# Swaps in a minibinder against a bacterial DUF433 domain-containing protein

The target is a bacterial DUF433 domain-containing protein.

Target sequence: MTSTVTYPHIEKVSGEPAKLQRIPRVLVAQIVMDYLAYGWSVEEICRQHPYLKLSEAHAAMTYYFEHQQEINQEIRTEWEQAEQAKSQLLRSPFFVRIQAKGLR

Starting binder: LRLRKAIIFMRAFLRREAELSARPGMTPEEIDARLFEEQAELYRVLFPDAADAAIARAREMGPMEGLLYVIESFLARATGEGAEEEEAQ

The two are predicted to dock like this:
């Protein structure tokens, strides 16, 4: 059993999220969330995000299907960041004023 | 990728509100007006096809209500809640 498997266009460093080699700011989990949330084909994902190559989106989905537990955890982390930011937003001075006026 | 847009939008708001609130002489109304324009521009960058309609509707409201509308409209679109239902039609 090999301890390391490489994927075209994908970089995975242990302890860090899987990401595109060419555009390291783009995570596999982020591409996968578009697939899971909207049912977008890889072709549609690339149409919505023209900076992606079709080969990269296919590589991300291949990686996802072979590493679902890992990528699902990374998706949960992204959701947790979103929830944390939303919690901070709702406690912000602006939203405190909104609550005081009964608008939310 | 859309969820990341939501995170970017919310963090930008929080950072700017804190910065503007720290400036002497800024009223809440001035802060809201500045945040509205900055968040509206970010909305245009992140969802160029949808932003103008939302911003136009928000401008018909009072300053606080308009900023709230921009924030809520953006977040619904970025998380897919309202947008997915509309696109399904």
């Amino acid at each position: 059993m090999t301890s390391t498997v490489t994927y075209p266009h994908i970089e995975k460093v242990s302890g860090e999220p899987a990401k595109l080699q060419r555009i390291p700011r783009v995570l596999v989990a982020q591409i996968v969330m578009d697939y899971l949330a909207y049912g977008w084909s890889v072709e549609e994902i690339c149409r919505q995000h023209p900076y992606l190559k079709l080969s990269e989106a296919h590589a991300a989905m291949t990686y996802y299907f072979e590493h679902q537990q890992e990528i699902n955890q990374e998706i949960r982390t992204e959701w947790e960041q979103a929830e944390q930011a939303k919690s901070q937003l709702l406690r912000s001075p602006f939203f405190v004023r909104i609550q005081a006026k009964g608008l939310r | 990728l859309r969820l990341r847009k939501a995170i970017i939008f919310m963090r930008a708001f929080l950072r700017r509100e804190a910065e503007l609130s720290a400036r002497p002489g800024m009223t809440p109304e001035e802060i809201d007006a500045r945040l509205f324009e900055e968040q509206a521009e970010l909305y245009r960058v992140l969802f160029p096809d949808a932003a103008d309609a939302a911003i136009a509707r928000a401008r018909e409201m009072g300053p606080m209500e308009g900023l709230l509308y921009v924030i809520e409209s953006f977040l619904a679109r970025a998380t897919g809640e309202g947008a997915e239902e509309e696109e399904a039609q």

Every structure and binding outcome here is a computer prediction, not a measurement.

Step 1. The first swaps are Leu1→Met/Pro28→Leu. In the starting binder, Leu1 lies against target Val26, Gln30 and His49, and Pro28 against target Arg97. The model suggests that affinity stays about where it was, so the starting design remains the template, the best design so far, on which each step is made. Met1 also reaches target Tyr51 but drops a backbone hydrogen bond to Asp34, perhaps an even trade. Leu28 still meets Arg97.

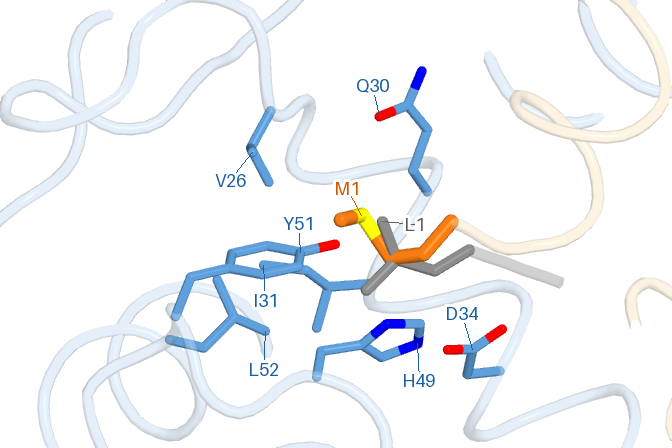
Leu1→Met, with the old side chain gray, the new one orange, and target residues including Gln30, His49 and Tyr51 blue. Here and below, any dashes link polar atoms that lie close in one sampled model; the discussion ignores those that don't recur across predictions.

Step 2. Arg11→His/Leu14→Trp alters helix 1, where Arg11 grazes target Gln81 and Leu14 rests on target Gln88 and Leu89. The result is a far looser predicted binder than the template. No reliable pose emerges, so crowding by the bulky indole is only a guess.

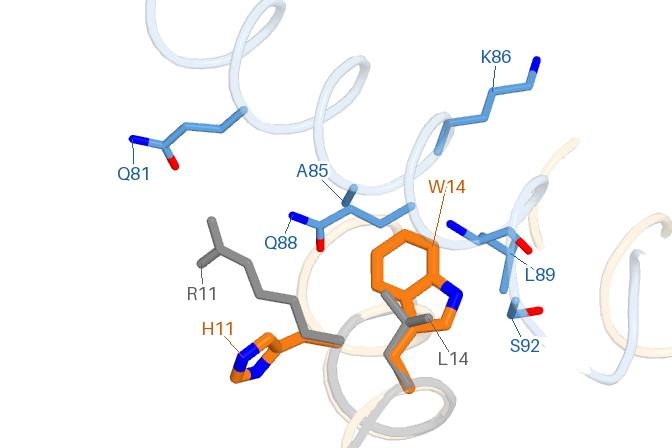
Arg11→His/Leu14→Trp near target Gln81, Gln88 and Leu89.

Step 3. Arg4→Asn/Phe13→Leu replaces an arginine that pairs with target Glu78 and hydrogen-bonds to Gln81, and a ring lying on target Leu89 and Phe94. These swaps are expected to weaken the complex greatly. The binder shifts, leaving Asn4 brushing target His49 and Leu13 on target Phe95. Either the lost charge or the smaller hydrophobe could be responsible.

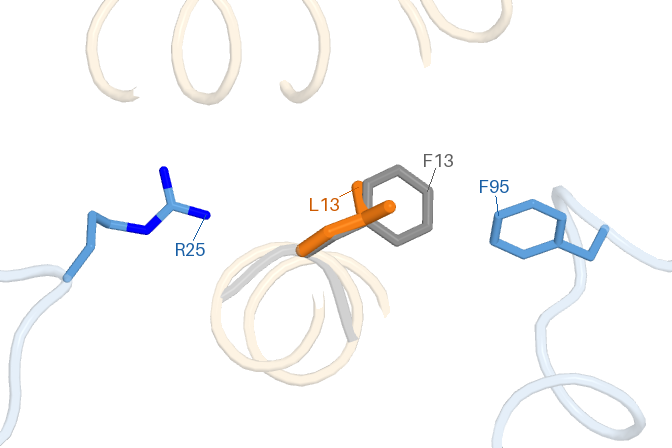
Phe13→Leu with target Arg25 and Phe95.

Step 4. In Leu1→Pro/Leu14→Phe, the first leucine makes backbone hydrogen bonds to target Gln30 and Asp34, and the second covers target Gln88 and Leu89. Modelled affinity falls. In a shifted pose, Phe14 extends to target Ser92 and Phe95, while Pro1 only skims target Asp34 and Tyr38. The extra aromatic contact may not repay the loss of the terminal anchor.

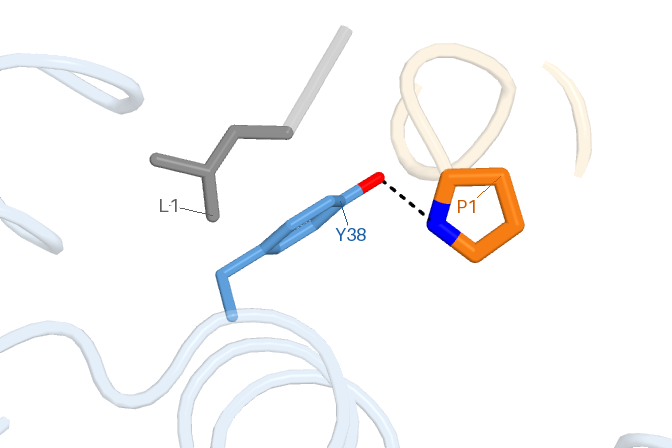
Leu1→Pro beside target Tyr38.

Step 5. Next is Arg2→Phe/Glu17→Trp. The Arg2 backbone bonds to target Asp34, while Glu17 sits on target Pro93 and accepts a hydrogen bond from the Phe94 backbone. The variant is predicted to bind more loosely. Phe2 finds target Tyr38, Trp40 and His49, but Trp17 keeps only the Pro93 contact. A carboxylate probably suits the exposed backbone at the start of this target helix better than an indole does.

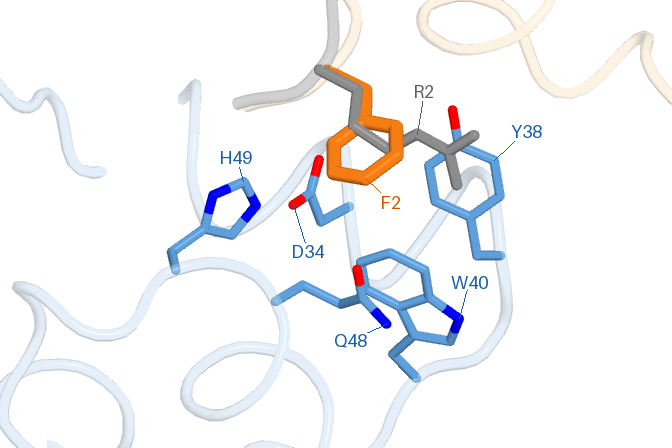
Arg2→Phe among target Asp34, Tyr38, Trp40 and His49.

Step 6. Leu67→Ile/Leu68→Gln falls in helix 4, where both leucines touch target Phe94 and Leu68 also meets Phe95 and Ile98. A weaker complex is expected. Ile67 keeps its partner, but Gln68 retains only Ile98, and binder Asp32 and Ile71 come off Phe94. The likeliest cost is a polar amide on a greasy patch.

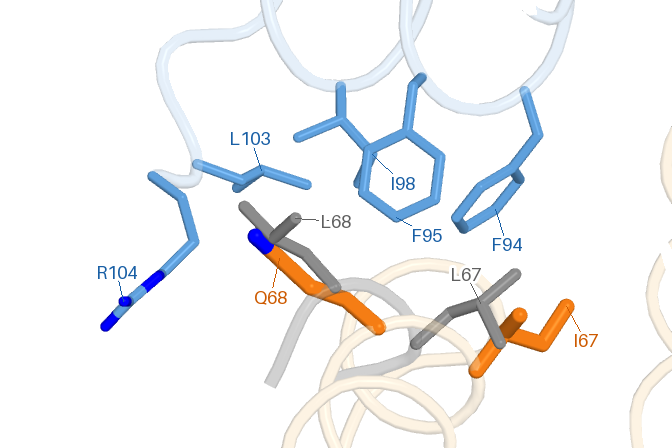
Leu67→Ile/Leu68→Gln facing target Phe94, Phe95 and Ile98.

Step 7. Arg4→Lys/Leu14→Phe revisits the salt bridge to target Glu78 and the leucine on target Gln88 and Leu89. The model puts affinity far lower and cannot place the binder with confidence. Phe14 cost less in step 4, with a different companion swap, which hints that lysine's charge is no substitute for arginine's reach and hydrogen bonding.

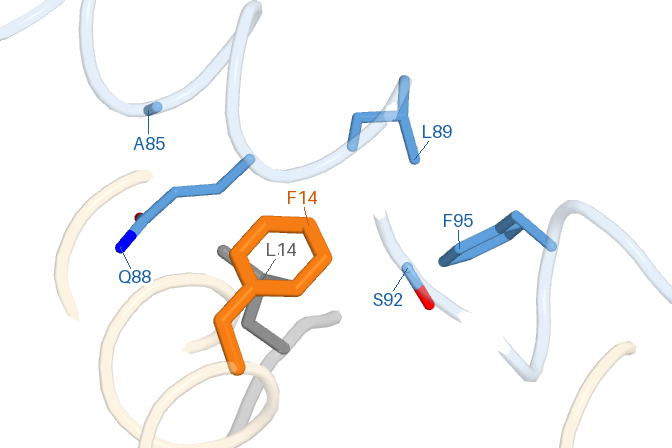
Leu14→Phe near target Gln88, Leu89, Ser92 and Phe95.

Step 8. With Leu3→Pro/Met64→Arg, the outgoing leucine nestles among target Met33, Glu78, Trp79 and Ala82, and the methionine among target Phe94, Arg97, Ile98 and Lys101. This is a tighter predicted binder, and it becomes the template. The pose moves, bringing binder Arg4 into a salt bridge with target Asp34 and binder Lys5 onto target Tyr51. Pro3 has no steady partner, and Arg64 touches Ile98 close to the like-charged Lys101, so the new residues' own contacts do not explain the gain.

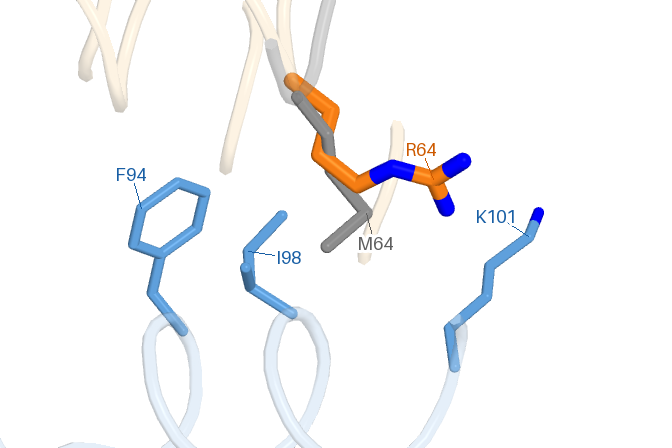
Met64→Arg with target Phe94, Ile98 and Lys101.

Step 9. Arg2→Asn/Ile7→Thr changes two residues now touching target Ala82, the arginine only faintly. The pair is expected to strengthen the complex and is carried forward. The binder moves again: Asn2 hydrogen-bonds to target Gln30, Thr7 meets target Gln81 and bonds to the Ala82 backbone, and binder Leu1 settles on target Asp34, Tyr38 and Trp79. The short polar side chains plausibly help hold this position.

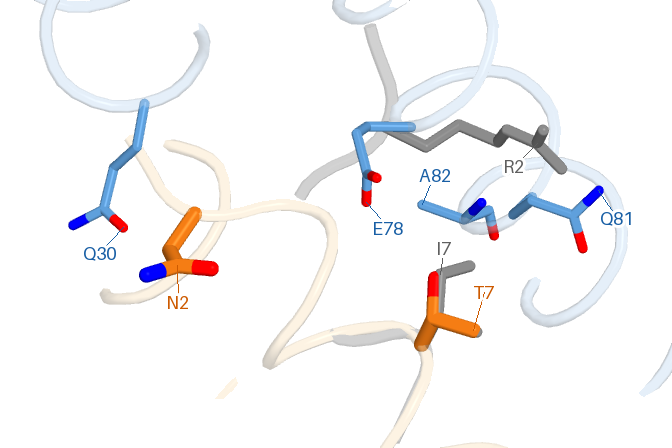
Arg2→Asn/Ile7→Thr with target Gln30, Gln81 and Ala82.

Step 10. Asp32→Ser/Ile71→Met replaces two neighbours of target Phe94. Asp32 also pairs with target Arg97, and Ile71 touches target Phe95. Computed affinity drops sharply, with no dependable pose. Serine cannot form the salt bridge and methionine may fit the rings less snugly, but the effects cannot be separated.

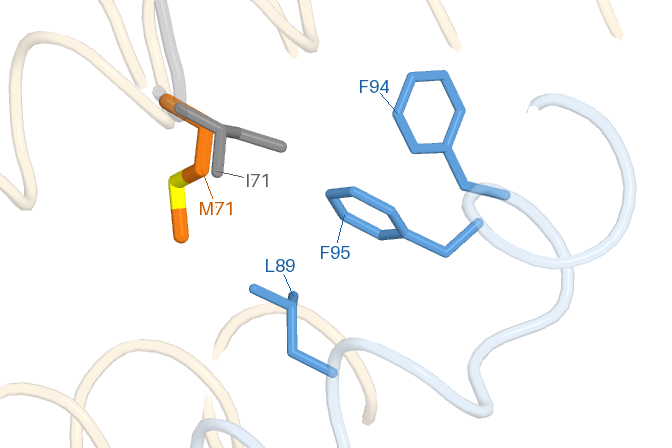
Ile71→Met near target Leu89, Phe94 and Phe95.

Step 11. In Glu17→Ala/Leu75→Val, the glutamate is the one bonded to the target's Phe94 backbone, and the leucine leans on target Lys86. Predicted binding is far looser than the template's. The pose is too uncertain to read, but alanine, like tryptophan in step 5, cannot accept that hydrogen bond, which may account for part of both losses.

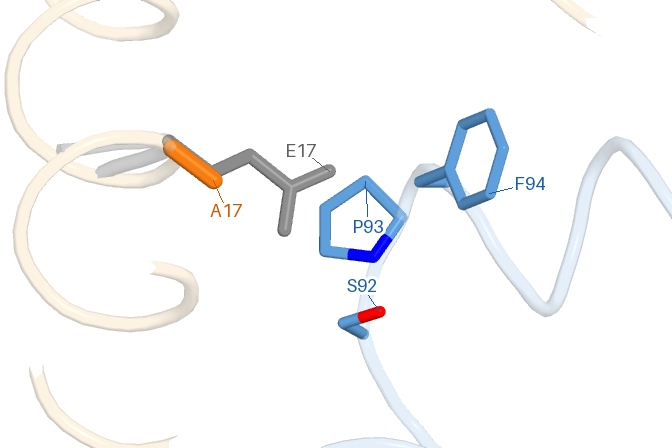
Glu17→Ala beside target Ser92, Pro93 and Phe94.

Step 12. Pro3→Leu/Leu68→Met exchanges a proline now seated on target Met33, Glu78 and Trp79, and the leucine on target Phe94, Phe95 and Ile98. The complex is expected to weaken. Leu3 adds target Ala82, but Met68 loses Ile98, and binder Leu1 and Thr79 both leave Trp79. Proline may let its neighbours fit better, though Met68 could equally carry the cost.

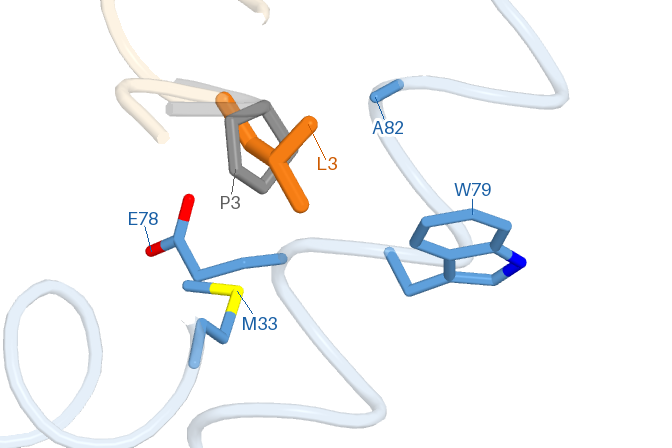
Pro3→Leu among target Met33, Glu78, Trp79 and Ala82.

Step 13. Leu75→Ala/Glu81→Ala concerns two partners of target Lys86, one through nonpolar contact and one through a salt bridge. The model suggests much lower affinity. Neither alanine stays in touch with the target, and the binder shifts, breaking the hydrogen bonds from its Leu1 and Asn2. The hold on Lys86 seems to help steady the whole pose.

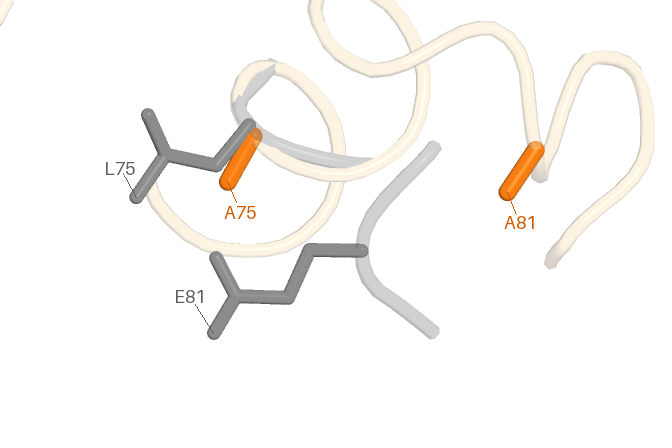
The binder's Leu75→Ala/Glu81→Ala swaps.

Step 14. Pro3→Trp/Leu75→Trp puts indoles where the proline meets target Met33, Glu78 and Trp79 and the leucine meets target Lys86. The outcome is a much looser binder in the model, with no trustworthy placement. One or both sites may lack room for so large a ring.

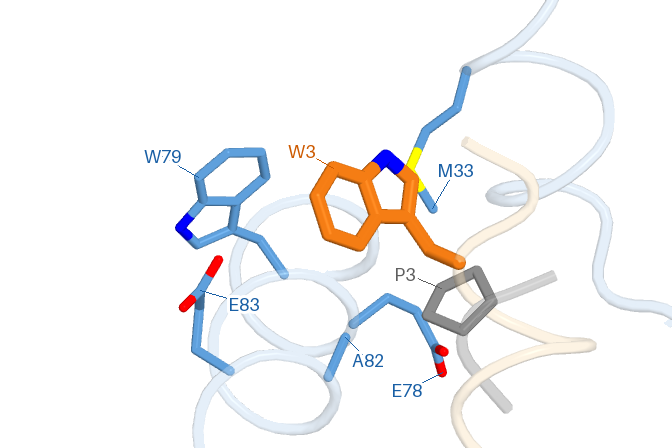
Pro3→Trp with target Met33, Glu78 and Trp79.

Step 15. Pro28→Arg/Thr79→Arg changes residues lying against target Arg97 and Trp79, respectively. A far weaker complex is expected. There is no firm pose to inspect, but since leucine was tolerated at position 28, repulsion from Arg97 or crowding at Trp79 seems likelier than a need for proline.

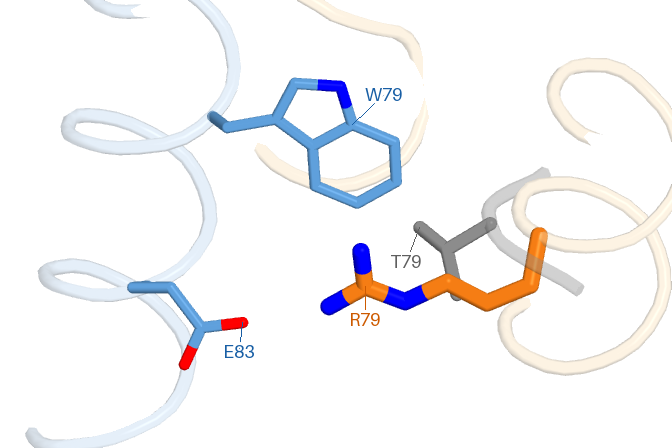
Thr79→Arg near target Trp79 and Glu83.

Step 16. For Leu1→Val/Arg64→Glu, the leucine sits on target Tyr38 and Trp79 with its backbone bonded to Asp34, and the arginine rests on target Ile98. Predicted affinity rises, making this the template. Val1 keeps the same contacts, while Glu64 retains Ile98 and forms salt bridges with target Arg97 and Lys101. Binder Leu68 and Glu72 also reach target Arg104, although binder Glu81 lets go of Lys86. Matching the basic patch is the probable gain, but Glu64 is not tested alone.

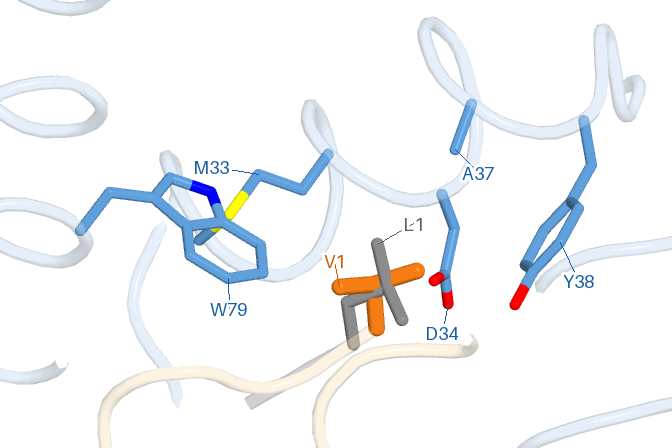
Leu1→Val with target Asp34, Tyr38 and Trp79.

Step 17. Leu14→Val/Pro28→Val replaces the leucine on target Gln88 and Leu89 and a proline now just brushing target Arg97. The variant is predicted to bind far more loosely. Both valines meet those same partners, yet the binder shifts and Val1 loses target Asp34, Tyr38 and Trp79. Local contacts do not explain this, though valine's shorter, β-branched side chain may sit poorly in helix 1.

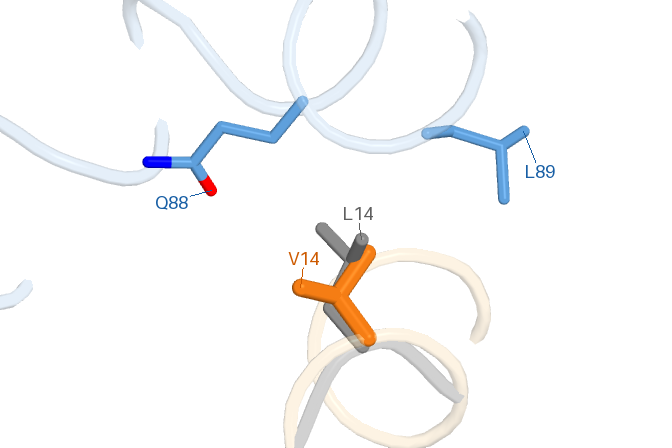
Leu14→Val against target Gln88 and Leu89.

The best design is the template from step 16, carrying Leu1→Val/Arg2→Asn/Leu3→Pro/Ile7→Thr/Met64→Glu. It is predicted to bind far better than the start, through a confidently modelled interface.

Final binder: VNPRKATIFMRAFLRREAELSARPGMTPEEIDARLFEEQAELYRVLFPDAADAAIARAREMGPEEGLLYVIESFLARATGEGAEEEEAQ

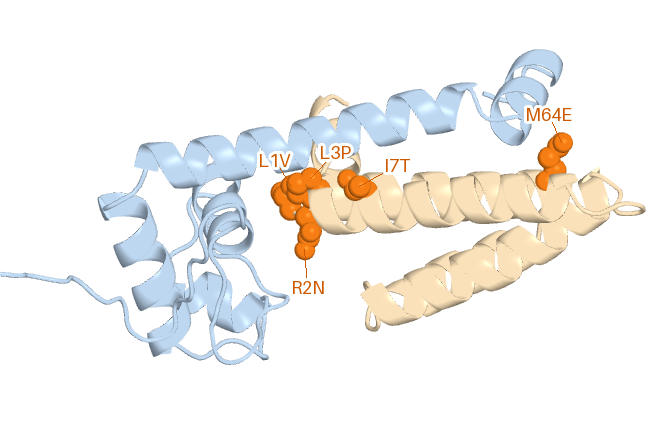
The final complex, with the target pale blue, the binder pale orange and the side chains that differ from the start as orange spheres.

Because the swaps come in pairs, each position's preference is an inference. The predictions favor hydrophobic cover over target Leu89, Phe94, Phe95 and Ile98, supplied by binder Phe13, Leu14, Leu67, Leu68 and Ile71, with Met10 and Leu75 alongside at target Lys86. Around this patch they favor acidic binder residues: Glu17 for the target's Phe94 backbone, Asp32 and Glu64 for its Arg97, Glu64 again for its Lys101, and Glu72 for its Arg104.

At the binder's N-terminus, they favor compact Val1 and Pro3 against target Trp79, small polar Asn2 and Thr7, and Arg4 paired with target Glu78. They argue against tryptophan at binder positions 3, 14, 17 and 75, against replacing Arg4, Leu14 or Leu68, and against trimming Glu17, Asp32 or Leu75. Extra local contact does not by itself improve predicted binding, so each swap is best judged by what happens across the whole interface.